# Fitting a nanobody to the chi subunit of DNA polymerase III

How does a binder cover exposed aromatic rings while also accommodating the charged groups around them? That is the problem posed by this site on the chi subunit of DNA polymerase III from Oceanospirillales. A loop bearing phenylalanine, proline and histidines lies alongside two helical tryptophans, with acidic and basic side chains nearby. All structures and binding outcomes here are computed by a model, and none is measured.

Target sequence: MTRIDFHILSCTGFNEAAHYVCRLTEKAWAAGHSVLIYCDEDWLQGLDEHLWSFRPDAFVPHHPLSDGETRVNLTCSEDCGGHHDVLISLAHQQPPHFSRFNRLIEVVFEAPELKAAKRAHYRFYQERGYPLQNQRV

Starting nanobody sequence: QVQLVESGGGLVQAGGSLRLSCAASGYTVNDYTHGWYRQAPGKERELVAGILSYTTRTYYADSVKGRFTISRDNAKNTVYLQMNSLKPEDTAVYYCAAVGDTKDTRMYWGQGTQVTVSS

Structure prediction before any mutation:
Amino acid sequence: MTRIDFHILSCTGFNEAAHYVCRLTEKAWAAGHSVLIYCDEDWLQGLDEHLWSFRPDAFVPHHPLSDGETRVNLTCSEDCGGHHDVLISLAHQQPPHFSRFNRLIEVVFEAPELKAAKRAHYRFYQERGYPLQNQRV
Amino acid sequence: QVQLVESGGGLVQAGGSLRLSCAASGYTVNDYTHGWYRQAPGKERELVAGILSYTTRTYYADSVKGRFTISRDNAKNTVYLQMNSLKPEDTAVYYCAAVGDTKDTRMYWGQGTQVTVSS
Repeated sequence: MTRIDFHILSCTGFNEAAHYVCRLTEKAWAAGHSVLIYCDEDWLQGLDEHLWSFRPDAFVPHHPLSDGETRVNLTCSEDCGGHHDVLISLAHQQPPHFSRFNRLIEVVFEAPELKAAKRAHYRFYQERGYPLQNQRV
Repeated sequence: QVQLVESGGGLVQAGGSLRLSCAASGYTVNDYTHGWYRQAPGKERELVAGILSYTTRTYYADSVKGRFTISRDNAKNTVYLQMNSLKPEDTAVYYCAAVGDTKDTRMYWGQGTQVTVSS
């Protein structure tokens, strides 16, 4: 059953949240995991660029899933490719097909519409009995 | 044993061109994602260009887009950085880096090659 974690950031903007998603992705990738990042369409390019350069020594191979499958992909669509390990969601929409994954990380920052969306995601998972944890980061 | 050896650095006038080479041994370059990093004195190291394993998908920093081109020659097991329209602010030590797209997540670095662009 998918383990679901909510990571609650104190930042108010996309750039700081993107940096956090990049650090989280690097950690999972370095530990040998495959990672799919699900995000709003408007955020895809920003996340893609952040992931190349979020730290001076960062080097996480990645690209949009539409360009082919690799260990780290980004998507704004329902397509998950062959990913089934770690799903990171920085999106207003609840990630489709999340139950195919070993772990889902829902990332939320201080933006009213995103917080409302993530609360609805949380209630959905809670009502269905998924293992849930929260942490402030 | 994985090794990366950069060459092709030197002194060049502004507006000139250089091609850096990254000769790889101990692995097949197509199996690894490569990047060119640079570090100017007193500044943090930055990724200027990347090329993904198995594909021709590339990345370029905004400061070099349209001037620099990264490429891979599988027959020579070598990665290149073609640097055109060089500016004094491109002066740095340039490093080749590699990481596998499989279970090998270690990042391998070359020794660096100095590029100096005079005005």

Residues are numbered sequentially along each chain, without an antibody numbering scheme. Each variant is compared with the parent sequence, meaning the best design so far, and substitutions are always in the binder.

## V99F

Q: What does V99F do to affinity for the target?

A: It reduces predicted affinity. The binder's V99, in CDR3, rests against the target's W29, F59 and P61. Phenylalanine might seem a natural partner for these rings, but the variant yields no reliable bound structure. Its rigid ring may fit poorly among them. Valine stays.

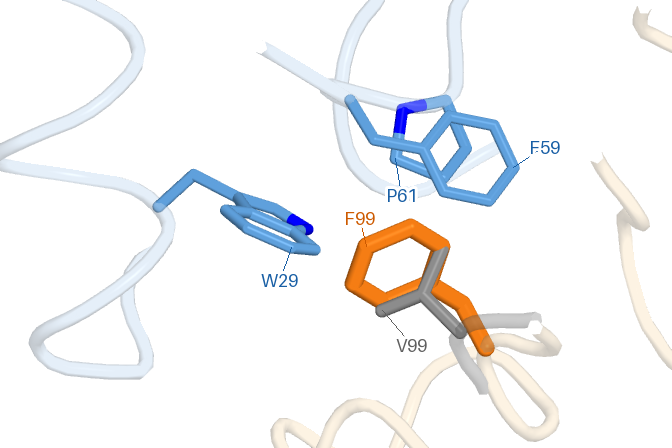
V99F beside the target's W29, F59 and P61, with the old side chain in gray, the new one in orange and target residues in blue. Each close-up shows one of several predicted models, with close polar atoms joined by dashes; the text goes by what most predictions agree on, which may be fewer bonds.

## V99M

Q: Does V99M raise binding?

A: It doesn't; it lowers predicted binding. Methionine offers the target's W29, F59 and P61 a flexible nonpolar chain in place of valine's compact branch, yet the model cannot place this variant with confidence either. Extra hydrophobic surface alone appears not to help here, and the parent sequence is unchanged.

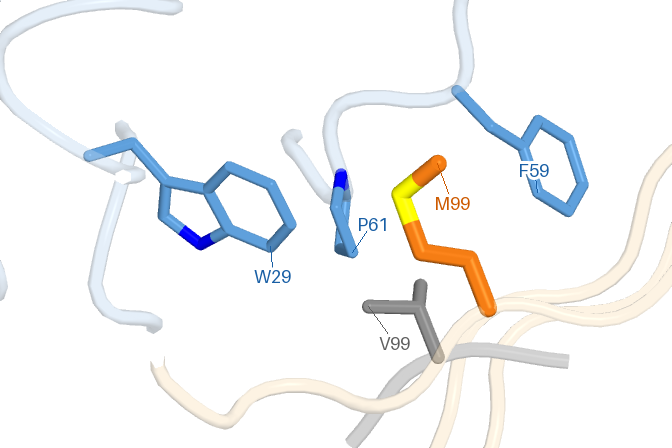
V99M with the target's W29, F59 and P61.

## T33V

Q: Is the T33V variant a stronger binder?

A: No, it is predicted to bind about as well. The binder's T33, in CDR1, lies against the target's F59 and P61. Valine, which has a methyl in place of the hydroxyl, keeps both contacts and adds the target's W52. Meanwhile the binder's L52 loses the target's P61, and the binder's R57 loses the target's H63. Gains and losses may cancel, and threonine is retained.

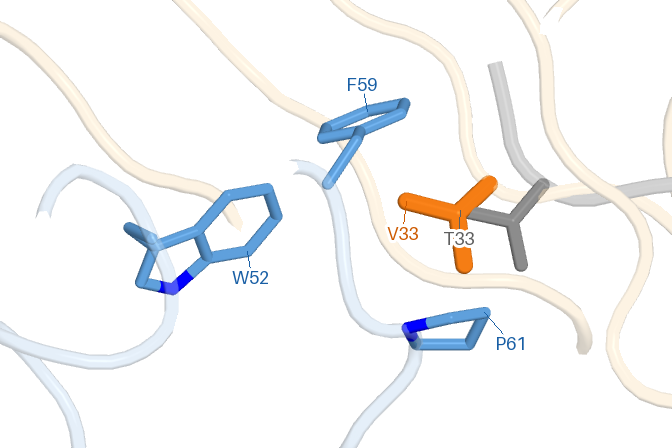
T33V with the target's W52, F59 and P61.

## D101I

Q: Is D101I an upgrade over the parent sequence for binding?

A: No, it is a predicted downgrade. The binder's D101, in CDR3, hydrogen bonds to the target's T70. Isoleucine's side chain cannot make that bond, and no dependable pose emerges. This edge of the site probably suits a polar group, so aspartate remains.

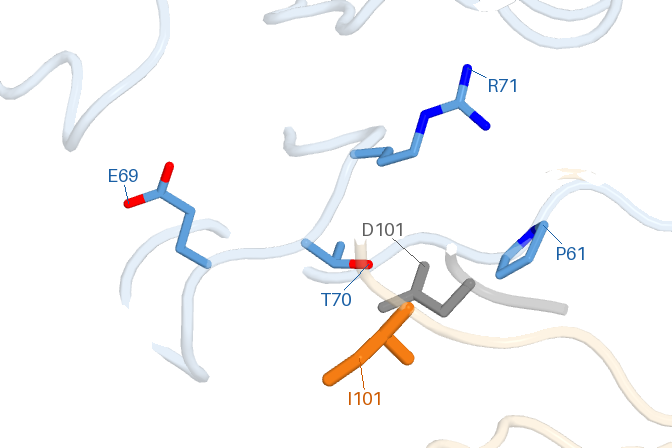
D101I with the target's P61, E69, T70 and R71.

## H34V and G100V

Q: Can H34V with G100V be regarded as beneficial for engaging the target?

A: No, the pair is predicted to be detrimental. The binder's H34, in CDR1, only grazes the target's F59, while its G100, in CDR3, brushes the target's W29 and P61. With two valines, the binding mode is uncertain. Losing glycine may restrict the loop's shape, but the effects cannot be separated. Neither substitution is kept.

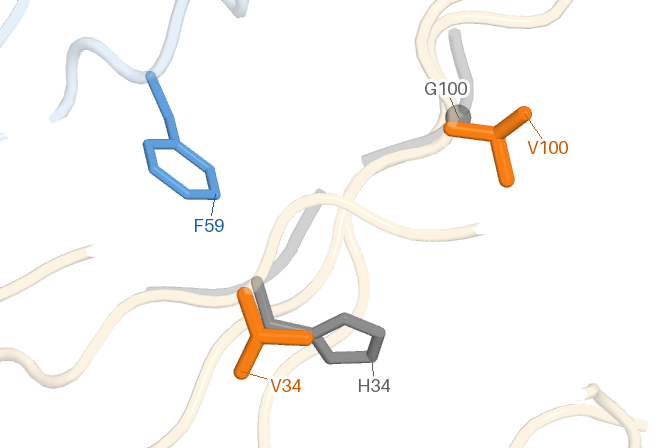
The H34V and G100V variant near the target's F59.

## G35K and T102N

Q: Do G35K and T102N render the binder less effective at binding the target?

A: Yes, less effective in the model. The binder's G35, in CDR1, has only marginal contact with the target's F59, and its T102, in CDR3, hydrogen bonds through its backbone to the target's R71. The variant has no trustworthy pose. Asparagine could in principle keep a backbone bond, whereas lysine brings bulk and charge toward an aromatic ring, but either change could be responsible. Both are dropped.

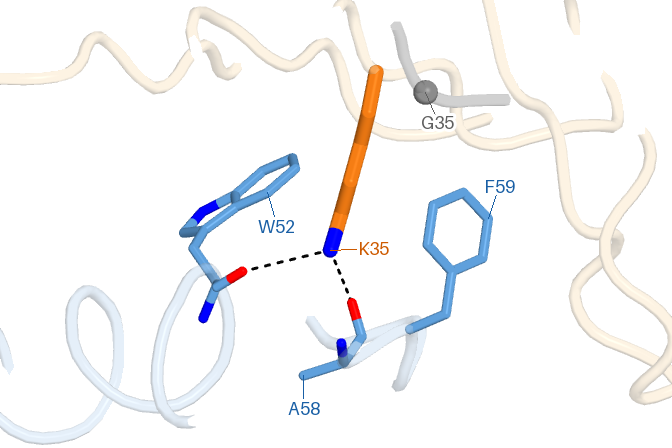
G35K with the target's W52, A58 and F59.

## G35N

Q: What does G35N alone do to affinity?

A: It reduces modelled affinity. Asparagine puts a polar amide where the binder's glycine just reached the target's F59, and the complex is no longer confidently predicted. Glycine may be useful because it leaves room for that ring, and it stays.

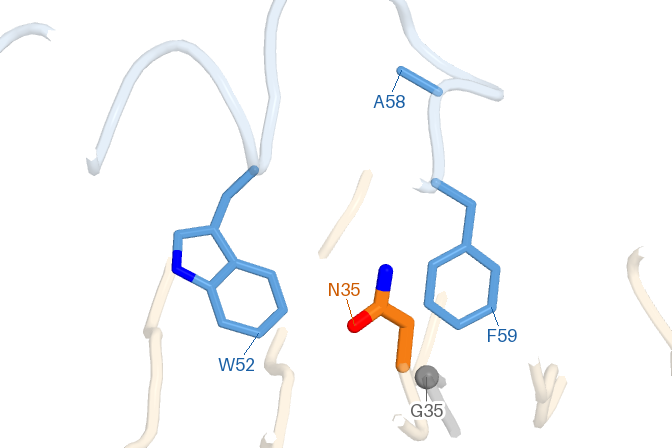
G35N with the target's W52, A58 and F59.

## A98L

Q: Does A98L raise binding?

A: It doesn't; predicted binding falls. The binder's A98, at the base of CDR3, skims the target's F59. Leucine is chemically compatible with phenylalanine, but the model finds no convincing placement for the variant. A light contact need not mean there is space to fill. Alanine is retained.

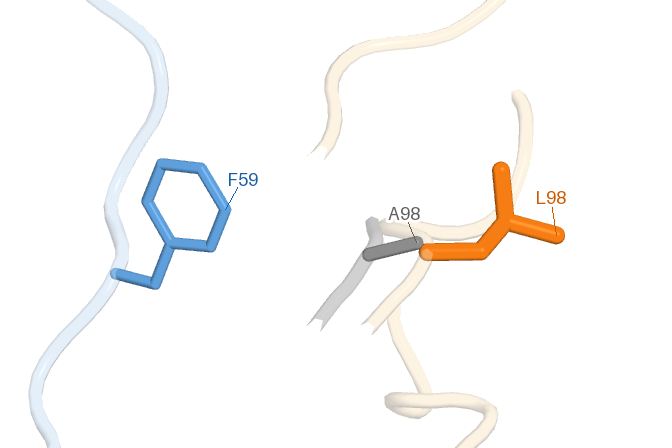
A98L beside the target's F59.

## L52S

Q: Is the L52S variant a stronger binder?

A: Yes, it is predicted to be far stronger. The binder's L52, in CDR2, presses against the target's W52, P61, H62 and H63. Serine replaces that packing with hydrogen bonds to the target's H62 backbone and to H63.

The binder's T33 now reaches the target's W52, its T55 the target's H63, and its D101 packs against the target's T70, although its R57 loses the target's H63. The gain could come from the new bonds, or from a smaller side chain letting its neighbours settle in. L52S joins the parent sequence.

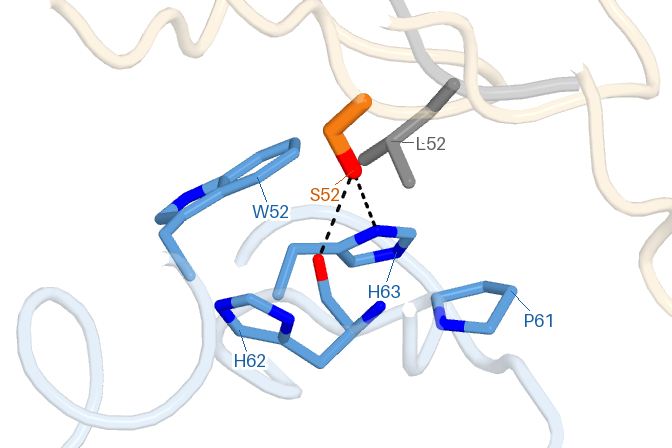
L52S with the target's W52, P61, H62 and H63.

## T105P

Q: Is T105P an upgrade over the serine-bearing parent sequence?

A: No, it is a large predicted downgrade. The binder's T105, in CDR3, sits against the target's helical W29 and A30. Proline removes a hydroxyl and a backbone NH and constrains the chain, and no reliable pose results. The loop may not accommodate that constraint in this sequence. Threonine stays.

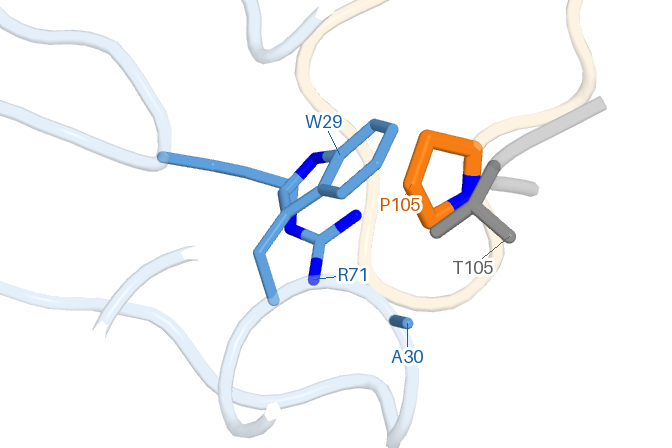
T105P laid onto the earlier design's pose, with the target's W29, A30 and R71.

## R57M and T105W

Q: Can R57M with T105W be regarded as beneficial for engaging the target?

A: No, the pair is predicted to be strongly detrimental. The binder's R57, in CDR2, forms salt bridges with the target's D48 and D67. Methionine preserves its packing against the target's P64 and D67 but forms neither bridge. Tryptophan at binder position 105 keeps the target's W29 and trades A30 for R71.

The binder's D101 also loses its packing on the target's T70 and a hydrogen bond to the target's R71 backbone. Lost charge pairing and a disturbed CDR3 are both plausible causes. Neither substitution is carried forward.

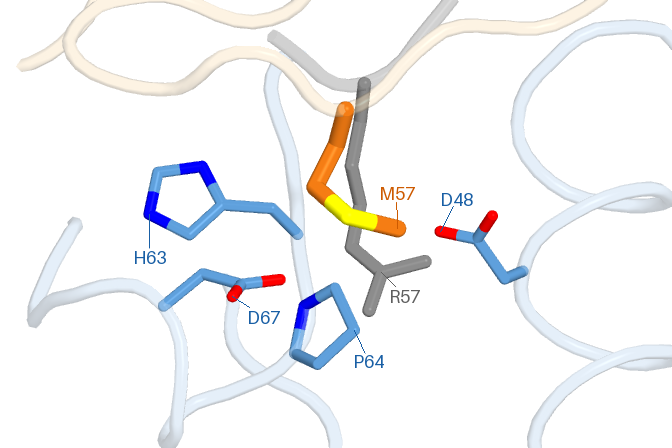
R57M with the target's D48, H63, P64 and D67.

## G35L and R57Y

Q: Do G35L and R57Y render the binder less effective?

A: Yes, it is predicted to be less effective. Leucine at binder position 35 contacts the target's W52 and F59, where glycine hardly touched F59. Tyrosine at binder position 57 gives up both salt bridges, but hydrogen bonds to the target's D48 and lies against its D48, W52, H63, P64 and D67.

Elsewhere, the binder's Y59 packs on the target's E49, its K65 forms a salt bridge with that glutamate, and its M107 reaches the target's A58. The binder's T33 loses the target's P61, and its D101 loses the target's T70. The added contacts apparently fail to offset crowding or lost charge pairing, and both substitutions are discarded.

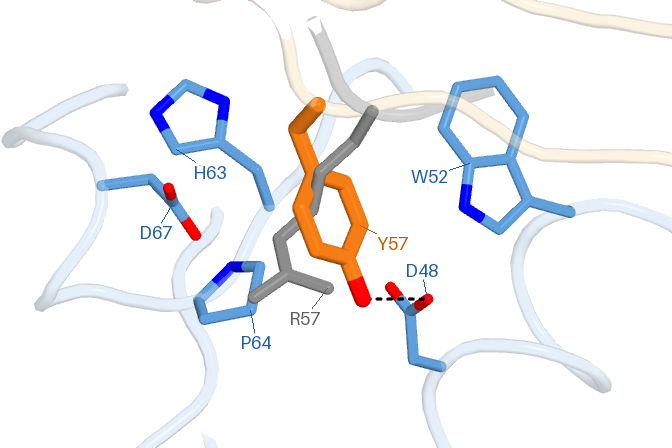
R57Y with the target's D48, W52, H63, P64 and D67.

## S52A

Q: What does S52A do to affinity?

A: It raises predicted affinity. The binder's S52 loses its hydrogen bonds to the target's H62 backbone and H63, and alanine only lightly touches the target's W52, H62 and H63. The contacts alone do not explain the gain. Since both serine and alanine outperform leucine, small size probably matters more than those bonds. Alanine enters the parent sequence.

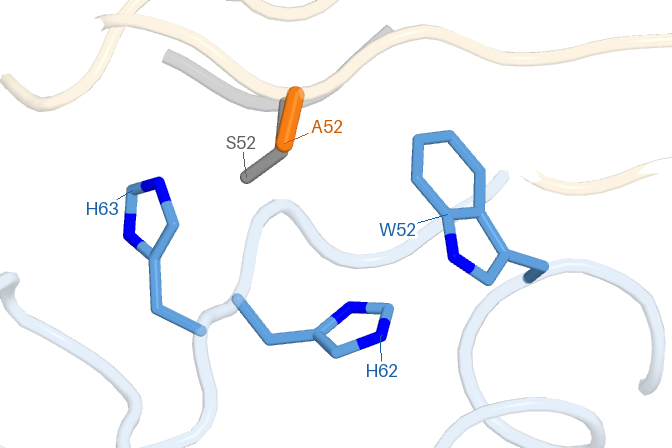
S52A with the target's W52, H62 and H63.

## T105P with alanine at position 52

Q: Does T105P raise binding in this parent sequence?

A: It doesn't; it sharply lowers predicted binding. Here the binder's T105 packs only against the target's W29, and proline again leaves the pose unresolved. The change in CDR2 seems not to help CDR3 accept it, so threonine remains.

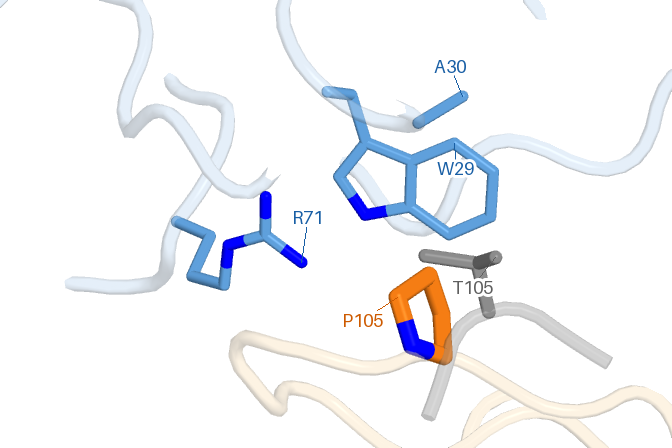
T105P with the target's W29, A30 and R71.

## V99R and T105P

Q: Is the variant with V99R and T105P a stronger binder?

A: Yes, stronger in the model. Arginine at binder position 99 keeps valine's packing against the target's W29, F59 and P61. It adds a salt bridge to the target's E26 and a hydrogen bond to the target's F59 backbone, despite approaching the target's positively charged R55. Proline at binder position 105 contacts the target's A30 as well as W29. The binder's E44 gains packing on the target's P56, while its D101 loses packing on the target's T70.

Arginine is the only difference from the preceding variant, so it accounts for the recovery when proline is present. Its stem covers the rings and its tip finds polar partners, which phenylalanine and methionine cannot do in the same way. V99R is never tested alone, so whether proline adds anything is unknown. Both substitutions are kept.

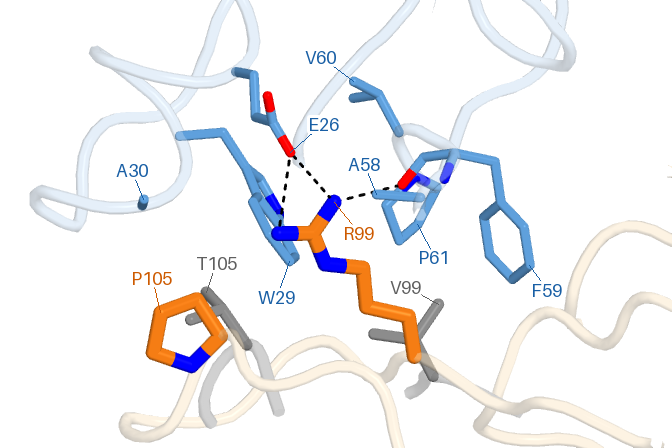
V99R and T105P with the target's E26, W29, A30, A58, F59, V60 and P61.

## G35T and R99F

Q: Is G35T with R99F an upgrade over the parent sequence?

A: No, it is a large predicted downgrade. Threonine adds bulk where the binder's G35 grazed the target's F59. Phenylalanine at binder position 99 cannot reproduce arginine's bonds to the target's E26 and F59 backbone. No confident complex emerges. Earlier variants give reason to suspect both changes, and neither is kept.

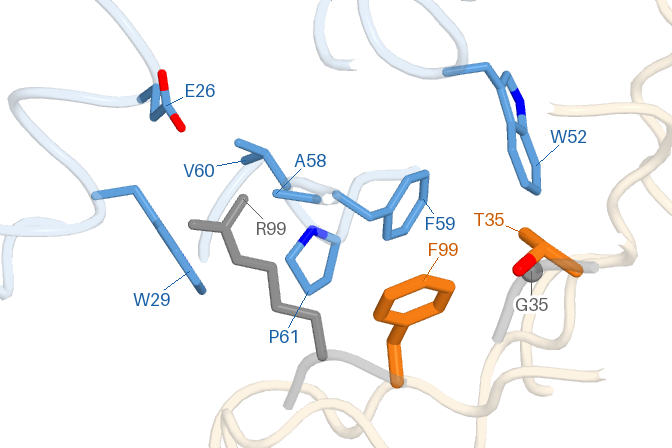
R99F and G35T with the target's E26, W29, W52, A58, F59, V60 and P61.

## The resulting design

The best design carries L52A, V99R and T105P. It is predicted to bind far better than the starting nanobody, with a confidently modelled interface.

Final sequence: QVQLVESGGGLVQAGGSLRLSCAASGYTVNDYTHGWYRQAPGKERELVAGIASYTTRTYYADSVKGRFTISRDNAKNTVYLQMNSLKPEDTAVYYCAARGDTKDPRMYWGQGTQVTVSS

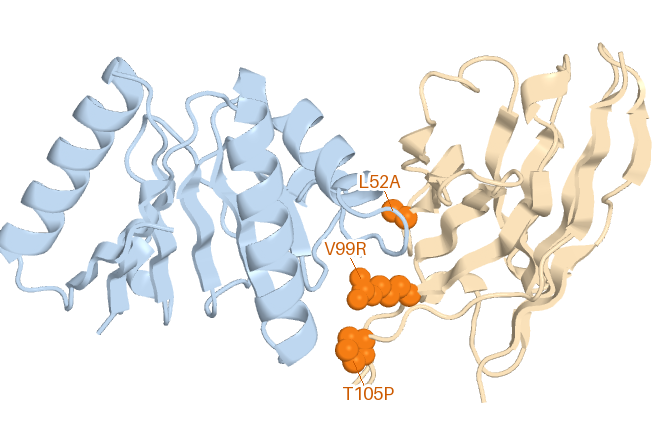
The whole final complex, with the target in pale blue, the binder in pale orange and side chains that differ from the start as orange spheres.

## What this target wants from a binder

The predictions favor close coverage of the target's W29, W52, F59 and P61. The binder's T33, Y37, L47, Y59, R99, P105 and M107 supply it, and valine serves about as well as threonine at position 33. Around that core they favor complementary charges: the binder's R99 with the target's E26, its R57 with the target's D67, and its D101 with the target's R71. Binder position 52, facing the target's histidines, does best with a small side chain, particularly alanine.

The predictions argue against replacing the binder's G35, enlarging its A98, putting isoleucine at 101, or using phenylalanine or methionine at 99. Removing the charge at binder position 57 also looks unfavorable, though it is only tested alongside other changes. Proline at binder position 105 is favored only in company with arginine at 99.